# Replacements in a nanobody against a PqqD family protein

Target, a PqqD family protein from Rhodobacterales: MADIQQAGAFQPAGPDIVHEEFDGDMVILNLSCGQYFGLNESGALLWKAISEGHALAEIQAGTGRDDEVAGFVETLRGHGLITPADQSVPLPDTLLAALRGAAPGPTVDCYDDLADLIIADPIHDTDPEAGWPKRPDGF

Starting nanobody, numbered sequentially along the chain: QVQLQESGGGLVQAGGSLRLSCAASGSISSFVHLGWYRQAPGKQRELVAVIVVTVTLYADSVKGRFTISRDNAKNTVYLQMDSLRPEDTAVYYCNAKRLGRGGEEYWGQGTQVTVSS

The predicted pose of the binder on its target:
């Protein structure tokens, strides 16, 4: 046993990290601090794979894009969007096919001009069955 | 490239209502951020209400009284202002941003709202 496996899986950093697809891209909102992030289409696919807990090594082996995947993970970690998970989930063939077909160059752009208005309390008119927060009546 | 035009401002008595409109010269479905700002005389411009994708947020001073909405078919953003107060008197500006590197930000020219007692 010469080596210890270092490949891990990740998960969203907490319940305040929410996401929604927007016009073929993805927006991640951190409700605790008011930052939001725009991901391009390839970034959105990679976010899906990482946030669903698929092992980083499996994503890298399946796509052949080791440096791109590692760099994207470090970017997500640097923004506080993901944290290590205890266990990994097997990568589905359909998601792997989508990742292989994605254009190279996943991106994450950060926007932080909403911090004064973001309510970190999860009870601010959020309806889990209806998705993200509804139109305000106490905002 | 995209132009924003506010309308619906005017003079209203305290307790009254106004609905501001912001008409865009192109599609608003691609804007991640659609917001209303205001600037009262002698004060800095402040964010009043915003839609980020599906999330709506309001300044504490207007919560429960103002409602932001969008109509993508009309390329228009609205600000419904109810229970108006004299301190709501300001020039109101529409703002829109797209995602991406070099992401575009647009401002309207503003519309005056004056609330009299």
């Amino acid at each position: 046993m010469a080596d210890i496996q270092q490949a891990g899986a990740f998960q969203p950093a907490g319940p305040d990290i929410v996401h929604e697809e927007f016009d073929g891209d993805m927006v991640i909102l951190n409700l605790s601090c008011g930052q939001y992030f725009g991901l391009n289409e390839s970034g959105a696919l990679l976010w899906k794979a990482i946030s669903e807990g698929h092992a980083l090594a499996e994503i890298q082996a399946g796509t052949g894009r080791d440096d791109e995947v590692a760099g994207f993970v470090e970017t997500l970690r640097g923004h506080g969007l993901i944290t290590p998970a205890d266990q990994s989930v097997p990568l589905p063939d359909t998601l792997l096919a989508a990742l292989r077909g994605a254009a190279p160059g996943p991106t994450v752009d950060c926007y932080d001009d909403l911090a004064d208005l973001i309510i970190a309390d999860p009870i601010h008119d959020t309806d889990p069955e209806a998705g993200w927060p509804k139109r305000p009546d106490g905002f | 490239q995209v132009q924003l035009q506010e309308s619906g401002g005017g003079l209203v008595q305290a307790g009254g209502s106004l609905r501001l409109s912001c008409a865009a010269s192109g599609s608003i479905s691609s804007f991640v951020h659609l917001g209303w700002y205001r600037q009262a005389p002698g004060k800095q411009r402040e964010l009043v209400a915003v839609i980020v994708v599906t999330v709506t947020l309001y300044a504490d001073s207007v919560k429960g009284r103002f409602t932001i909405s969008r109509d993508n078919a009309k390329n228009t953003v609205y600000l419904q202002m109810d229970s108006l107060r004299p301190e709501d008197t300001a020039v109101y500006y529409c703002n829109a941003k797209r995602l991406g590197r070099g992401g575009e930000e647009y401002w309207g020219q503003g519309t005056q709202v004056t609330v009299s007692s």

All structures and binding effects here are computed, and only experiments could confirm them.

## Trial 1: p.Leu99Met

What does methionine do at position 99, in the binder's CDR3?

The replacement is predicted to be neutral, so the parent sequence stays. Leucine rests against target Gly38 and Tyr111. In a shifted pose, methionine keeps the former and trades the latter for target Asp25, Met26 and Val27, apparently an even exchange.

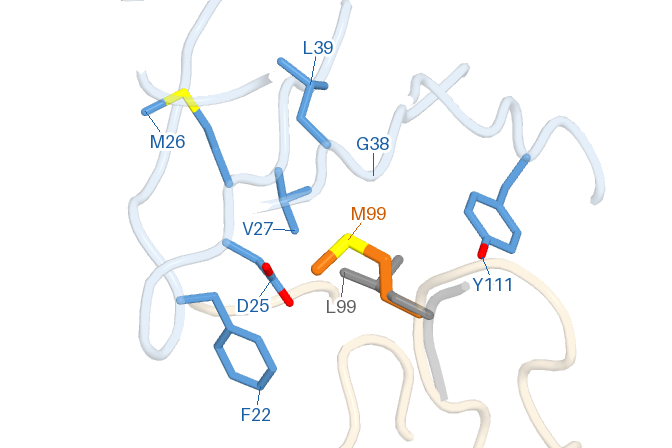
p.Leu99Met, with the old side chain gray, the new one orange, and target residues including Val27, Gly38 and Tyr111 blue. In every panel, a dashed line is a polar contact in that particular model; the text follows the consensus of the predictions, so the two can differ.

## Trial 2: p.Lys97Arg

Does it matter which positive residue occupies CDR3 position 97?

Arginine is predicted to strengthen binding and enters the parent sequence. Lysine only forms a salt bridge with target Asp113. As the pose adjusts, arginine keeps that bridge, hydrogen-bonds to target Tyr36 and lies against target Tyr111. Its broad, flat guanidinium group probably serves several partners at once.

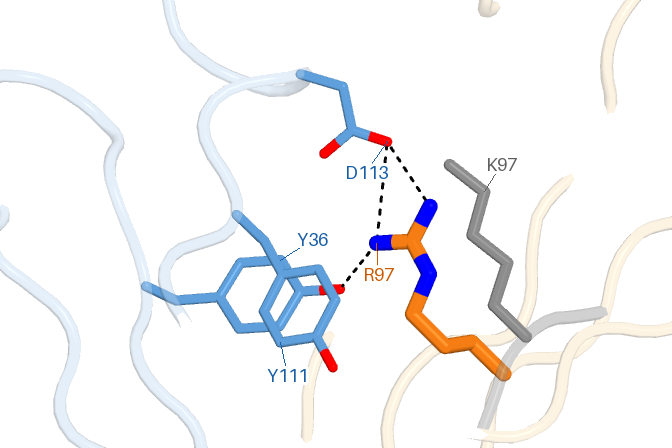
p.Lys97Arg beside target Tyr36, Tyr111 and Asp113.

## Trial 3: p.Ser30Ala

What follows from removing this CDR1 hydroxyl?

Predicted affinity is essentially unchanged, and serine stays. Serine contacts target Asp23, while alanine only grazes target Phe22 and Asp23, suggesting that the original contact contributes little.

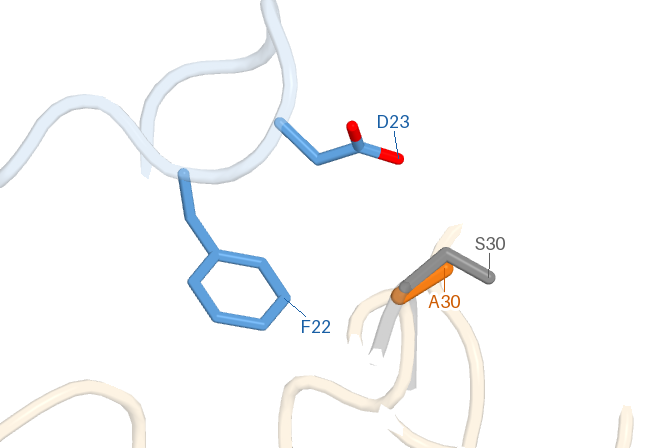
p.Ser30Ala near target Phe22 and Asp23.

## Trial 4: p.Val55Ile

How does a larger branched residue fare here in CDR2?

It is neutral in silico and is not kept. Isoleucine retains valine's contact with target Leu29 and also reaches target Trp132, without evident benefit.

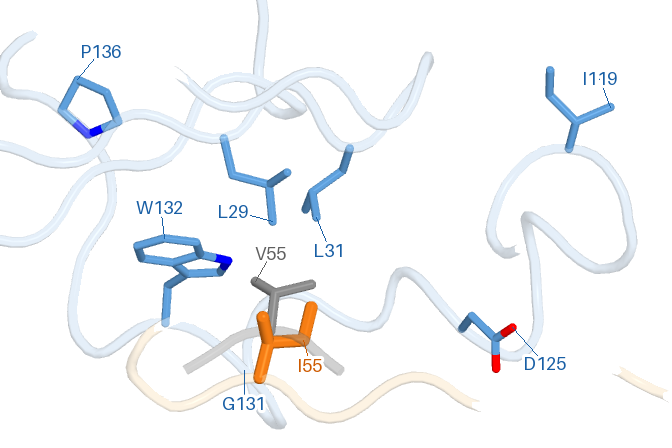
p.Val55Ile among target residues including Leu29 and Trp132.

## Trial 5: p.Thr54Ser + p.Val55Thr

What happens with serine and threonine side by side in CDR2?

The pair is predicted to be beneficial, and both join the parent sequence. Binder Thr54 has no steady partner, but in the new pose Ser54 hydrogen-bonds to target Glu20, including through backbone. Binder Thr55 keeps valine's contact with target Leu29 and also bonds to that glutamate. Small hydroxyl donors plausibly suit the carboxylate, though neither replacement is tested alone.

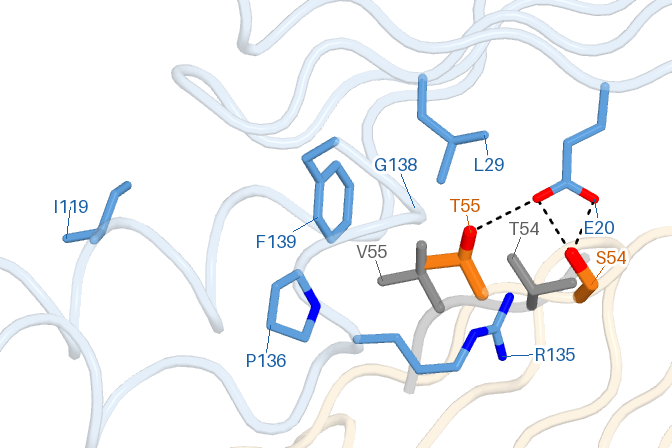
p.Thr54Ser + p.Val55Thr with target residues including Glu20 and Leu29.

## Trial 6: p.Arg97Lys

With CDR2 altered, what does restoring lysine do?

Predicted affinity is lower, so arginine remains. The salt bridge to target Asp113 survives, but contacts with target Tyr36 and Tyr111 disappear. Binder Glu105 no longer sits near the like-charged aspartate, a relief that apparently cannot compensate.

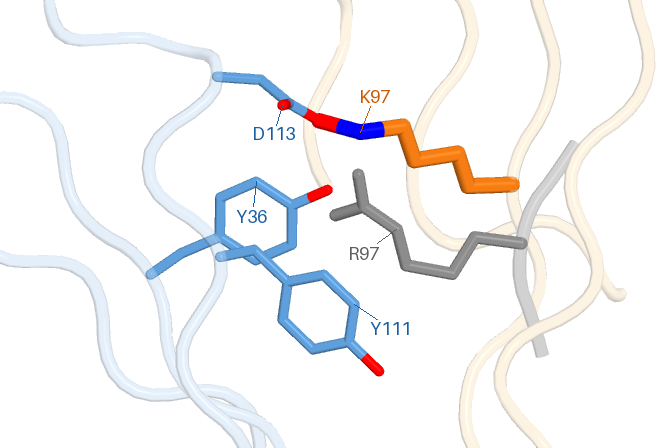
p.Arg97Lys beside target Tyr36, Tyr111 and Asp113.

## Trial 7: p.Phe31Ile + p.Val32Glu

How does CDR1 respond to isoleucine and glutamate?

The pair is predicted to be strongly deleterious and is dropped. Either residue 31 merely brushes target Phe22. Glutamate, like valine, lies against target Phe22 and Val27, where a charge is probably costly to desolvate. The pose also shifts: binder Leu99 gains contacts while His33 and Val52 lose some. The two replacements' effects cannot be separated.

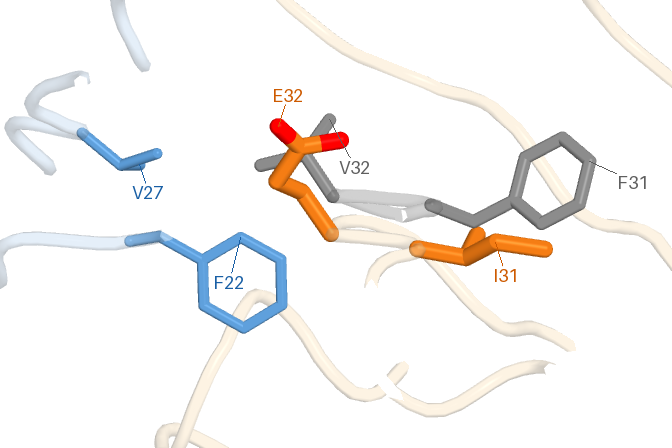
p.Phe31Ile + p.Val32Glu near target Phe22 and Val27.

## Trial 8: p.Gly103Ala

What does a methyl group change here in CDR3?

The predicted effect is neutral, and glycine stays. Glycine has no stable contact, and alanine only skims target Tyr111. In the shifted pose, target Asp113 loses binder His33 but gains a hydrogen bond from binder Tyr37.

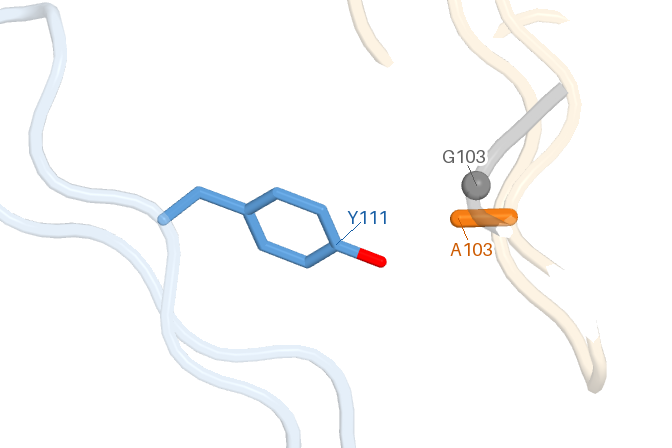
p.Gly103Ala near target Tyr111.

## Trial 9: p.Thr56Ile + p.Arg97Lys

How does lysine in CDR3 fare alongside isoleucine in CDR2?

The combination underperforms in silico and is discarded. Binder position 56 meets the target only faintly either way. Lysine again loses target Tyr36 and Tyr111, the likely cause given trial 6, despite a new contact between binder Asp60 and target Asp121.

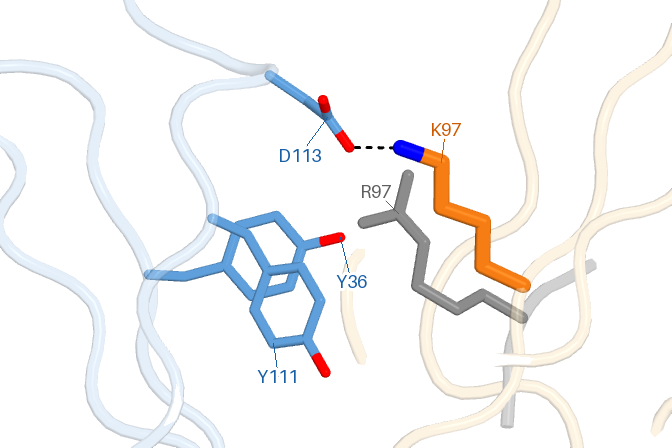
p.Arg97Lys with target Tyr36, Tyr111 and Asp113.

## Trial 10: p.Phe31Met + p.Val53Met

What do methionines in CDR1 and CDR2 bring?

They are predicted to weaken binding, and neither is kept. Binder residue 31 stays peripheral. Valine sits against target Glu20, Phe22 and Val27, whereas binder Met53 leaves the phenylalanine and spreads to target Val18, His19 and Leu29. Binder His33, Val52 and Ser54 lose contacts as the pose moves. The longer side chain may displace its neighbours, but it is not tested separately.

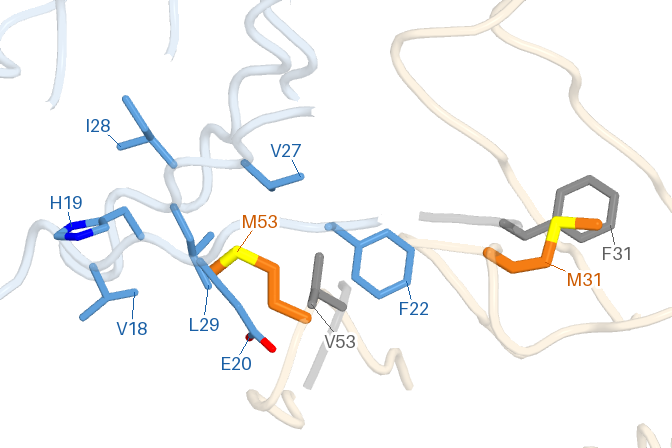
p.Phe31Met + p.Val53Met with target residues including Glu20, Phe22 and Val27.

## Trial 11: p.Val32Phe

How does an aromatic ring fare at CDR1 position 32?

It is predicted to be deleterious, so valine stays. Phenylalanine adds target Tyr36 and Tyr111 to valine's partners, Phe22 and Val27. However, the pose shifts, and binder His33, Val52 and Ser54 again lose contacts. The ring may be too bulky to sit here without disturbing the surrounding fit.

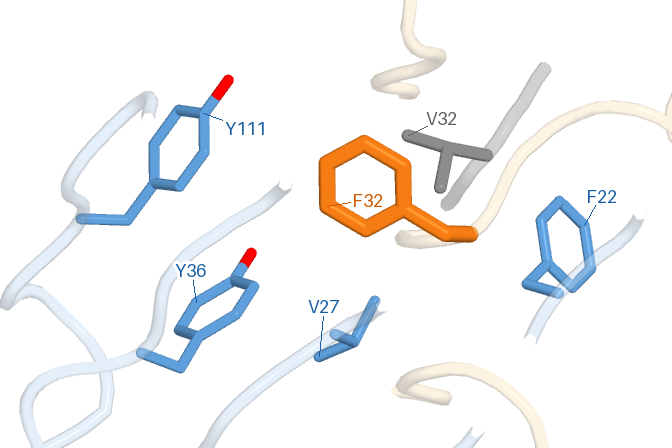
p.Val32Phe among target Phe22, Val27, Tyr36 and Tyr111.

## Trial 12: p.Tyr58Phe + p.Leu99Tyr

What if CDR2 loses a hydroxyl while CDR3 gains a ring?

Predicted affinity is far lower, and the parent sequence stands. Beforehand, binder Tyr58 grazes target Leu117 and Gly131, while binder Leu99 rests against target Gly38 and Tyr111. The variant cannot be placed reliably on the target, so contacts cannot explain the result.

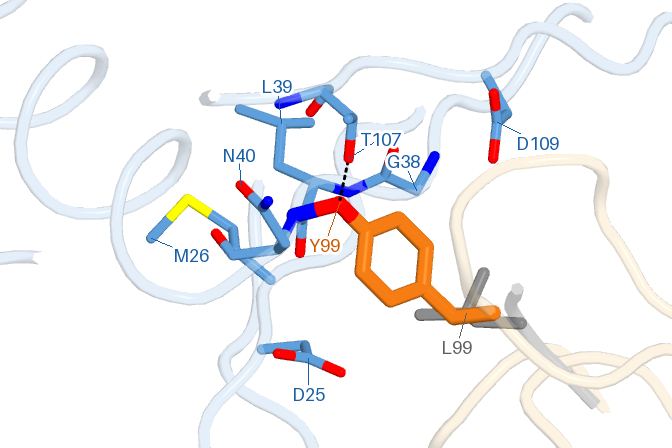
p.Leu99Tyr with target residues including Asp25 and Gly38.

## Trial 13: p.Leu57Phe + p.Arg97Tyr

What do aromatic residues do at these CDR2 and CDR3 positions?

They are predicted to weaken binding greatly and are rejected. In a shifted pose, phenylalanine keeps leucine's contact with target Leu114 and adds target Leu29 and Ile118. Tyrosine contacts and hydrogen-bonds to target Tyr111, but lacks arginine's bonds to target Tyr36 and Asp113. Losing the salt bridge plausibly hurts, though either replacement could contribute.

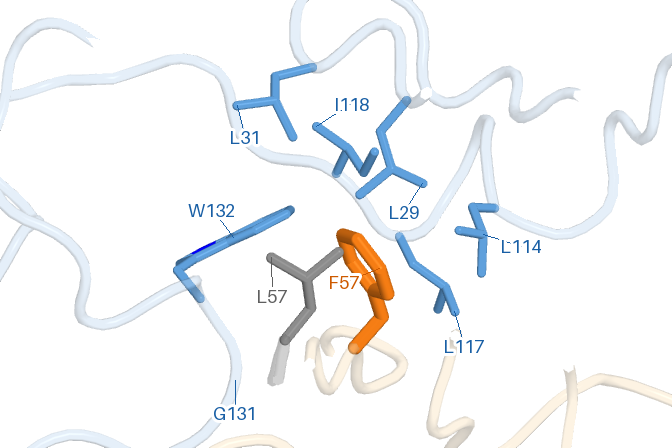
p.Leu57Phe among target residues including Leu29, Leu114 and Ile118.

## Trial 14: p.Ser54Arg

How does a positive charge fare at CDR2 position 54?

Arginine underperforms in silico, so serine remains. A salt bridge replaces serine's hydrogen bonds to target Glu20, the pose moves, and binder Val52 loses target Leu29. Accommodating the long side chain may cost more than the charge pairing returns.

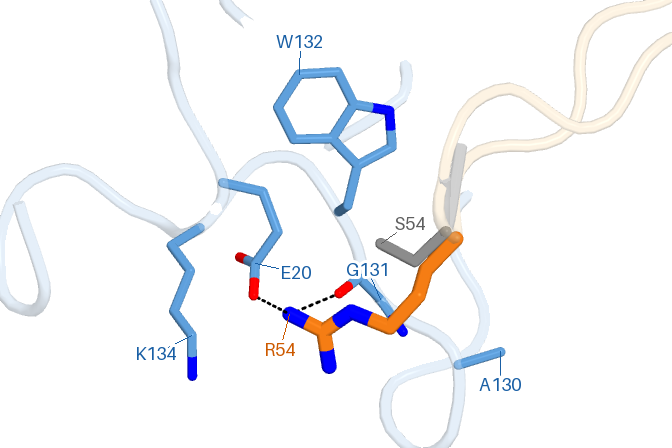
p.Ser54Arg, with the old binder overlaid on the new pose, near target residues including Glu20 and Trp132.

## Trial 15: p.His33Lys

How does a positive charge fare at CDR1 position 33?

Predicted affinity is higher, and lysine joins the parent sequence. Histidine hydrogen-bonds to target Tyr36 and touches both it and target Asp113. Lysine gives up the tyrosine but forms a salt bridge with the aspartate. This seems to outweigh losses in the shifted pose: binder Val52 leaves target Leu29, and target Glu20 loses its backbone bond with binder Ser54 and its bond with binder Thr55.

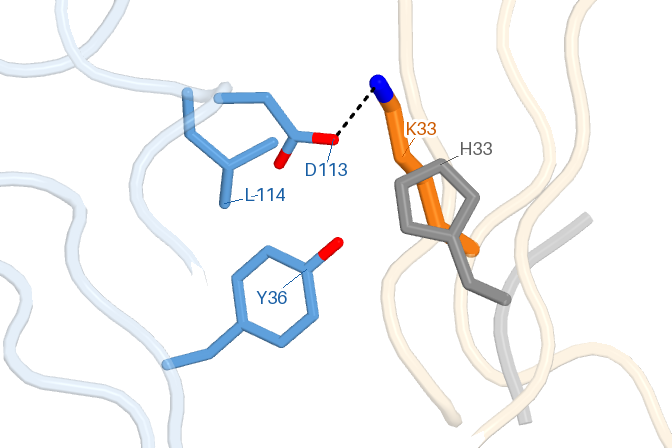
p.His33Lys beside target Tyr36, Asp113 and Leu114.

## Trial 16: p.Phe31Leu + p.Thr56Ile

What do aliphatic residues change at these CDR1 and CDR2 positions?

The pair is predicted to be neutral and is not adopted. Although the pose shifts, both positions stay marginal: binder residue 31 brushes target Phe22, and residue 56 swaps a faint contact with target Thr126 for one with target Phe139.

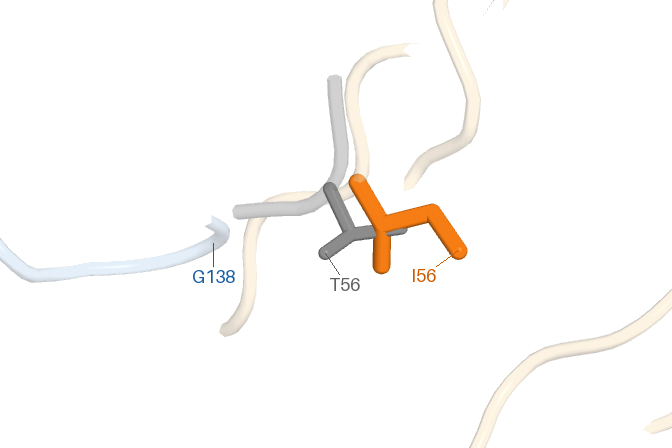
p.Thr56Ile near target Gly138.

## Trial 17: p.Arg98Lys + p.Arg101Gly

What comes of replacing these CDR3 arginines?

Predicted binding is about the same, so both arginines stay. The pose moves, but neither position steadily engages the target before or after, which probably explains the tolerance.

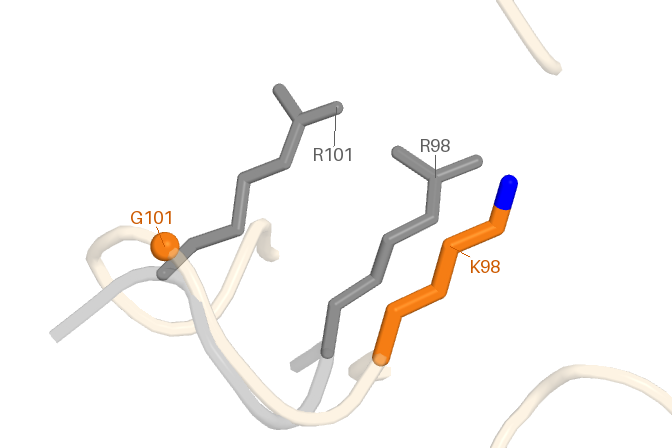
p.Arg98Lys + p.Arg101Gly, with no target residue near enough to draw.

## The design with p.His33Lys + p.Thr54Ser + p.Val55Thr + p.Lys97Arg

The best design overall far outperforms the starting nanobody in silico, with moderate confidence in its modelled interface.

Final sequence: QVQLQESGGGLVQAGGSLRLSCAASGSISSFVKLGWYRQAPGKQRELVAVIVVSTTLYADSVKGRFTISRDNAKNTVYLQMDSLRPEDTAVYYCNARRLGRGGEEYWGQGTQVTVSS

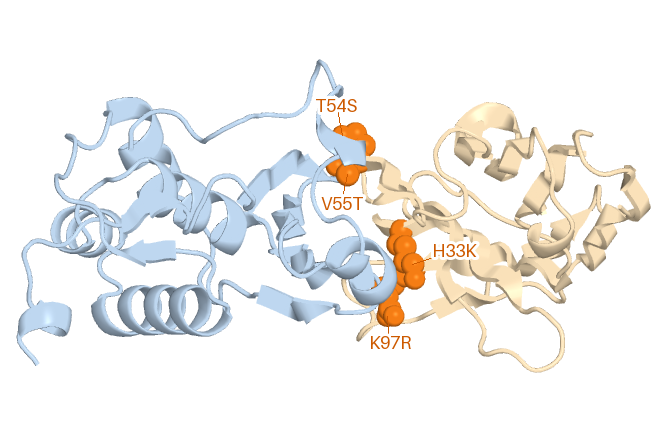
The final complex, with the target pale blue, the binder pale orange and the replaced side chains as orange spheres.

## What this target wants from a binder

The predictions favor positive side chains around target Asp113: lysine at binder position 33 and arginine at 97, which also engages target Tyr36 and Tyr111. Near target Glu20 and Leu29, they favor the binder's small polar pair, Ser54 and Thr55.

Modest aliphatic residues carry the modelled nonpolar interface. Binder Val32 and Val53 cover target Phe22 and Val27, and binder Leu99 meets target Phe22, Gly38 and Tyr111. Binder Leu47, Val50, Val52 and Leu57 together cover the target's helical Leu114, Leu117 and Ile118, though none of these is varied alone.

The predictions argue against phenylalanine at binder position 32, arginine at 54 and giving up Arg97. Paired replacements also caution, less conclusively, against a negative charge at 32, methionine at 53 and aromatic rings at 57 or 99. Extra contacts alone do not reliably raise predicted affinity; side chains whose size and charge suit their surroundings appear to matter more.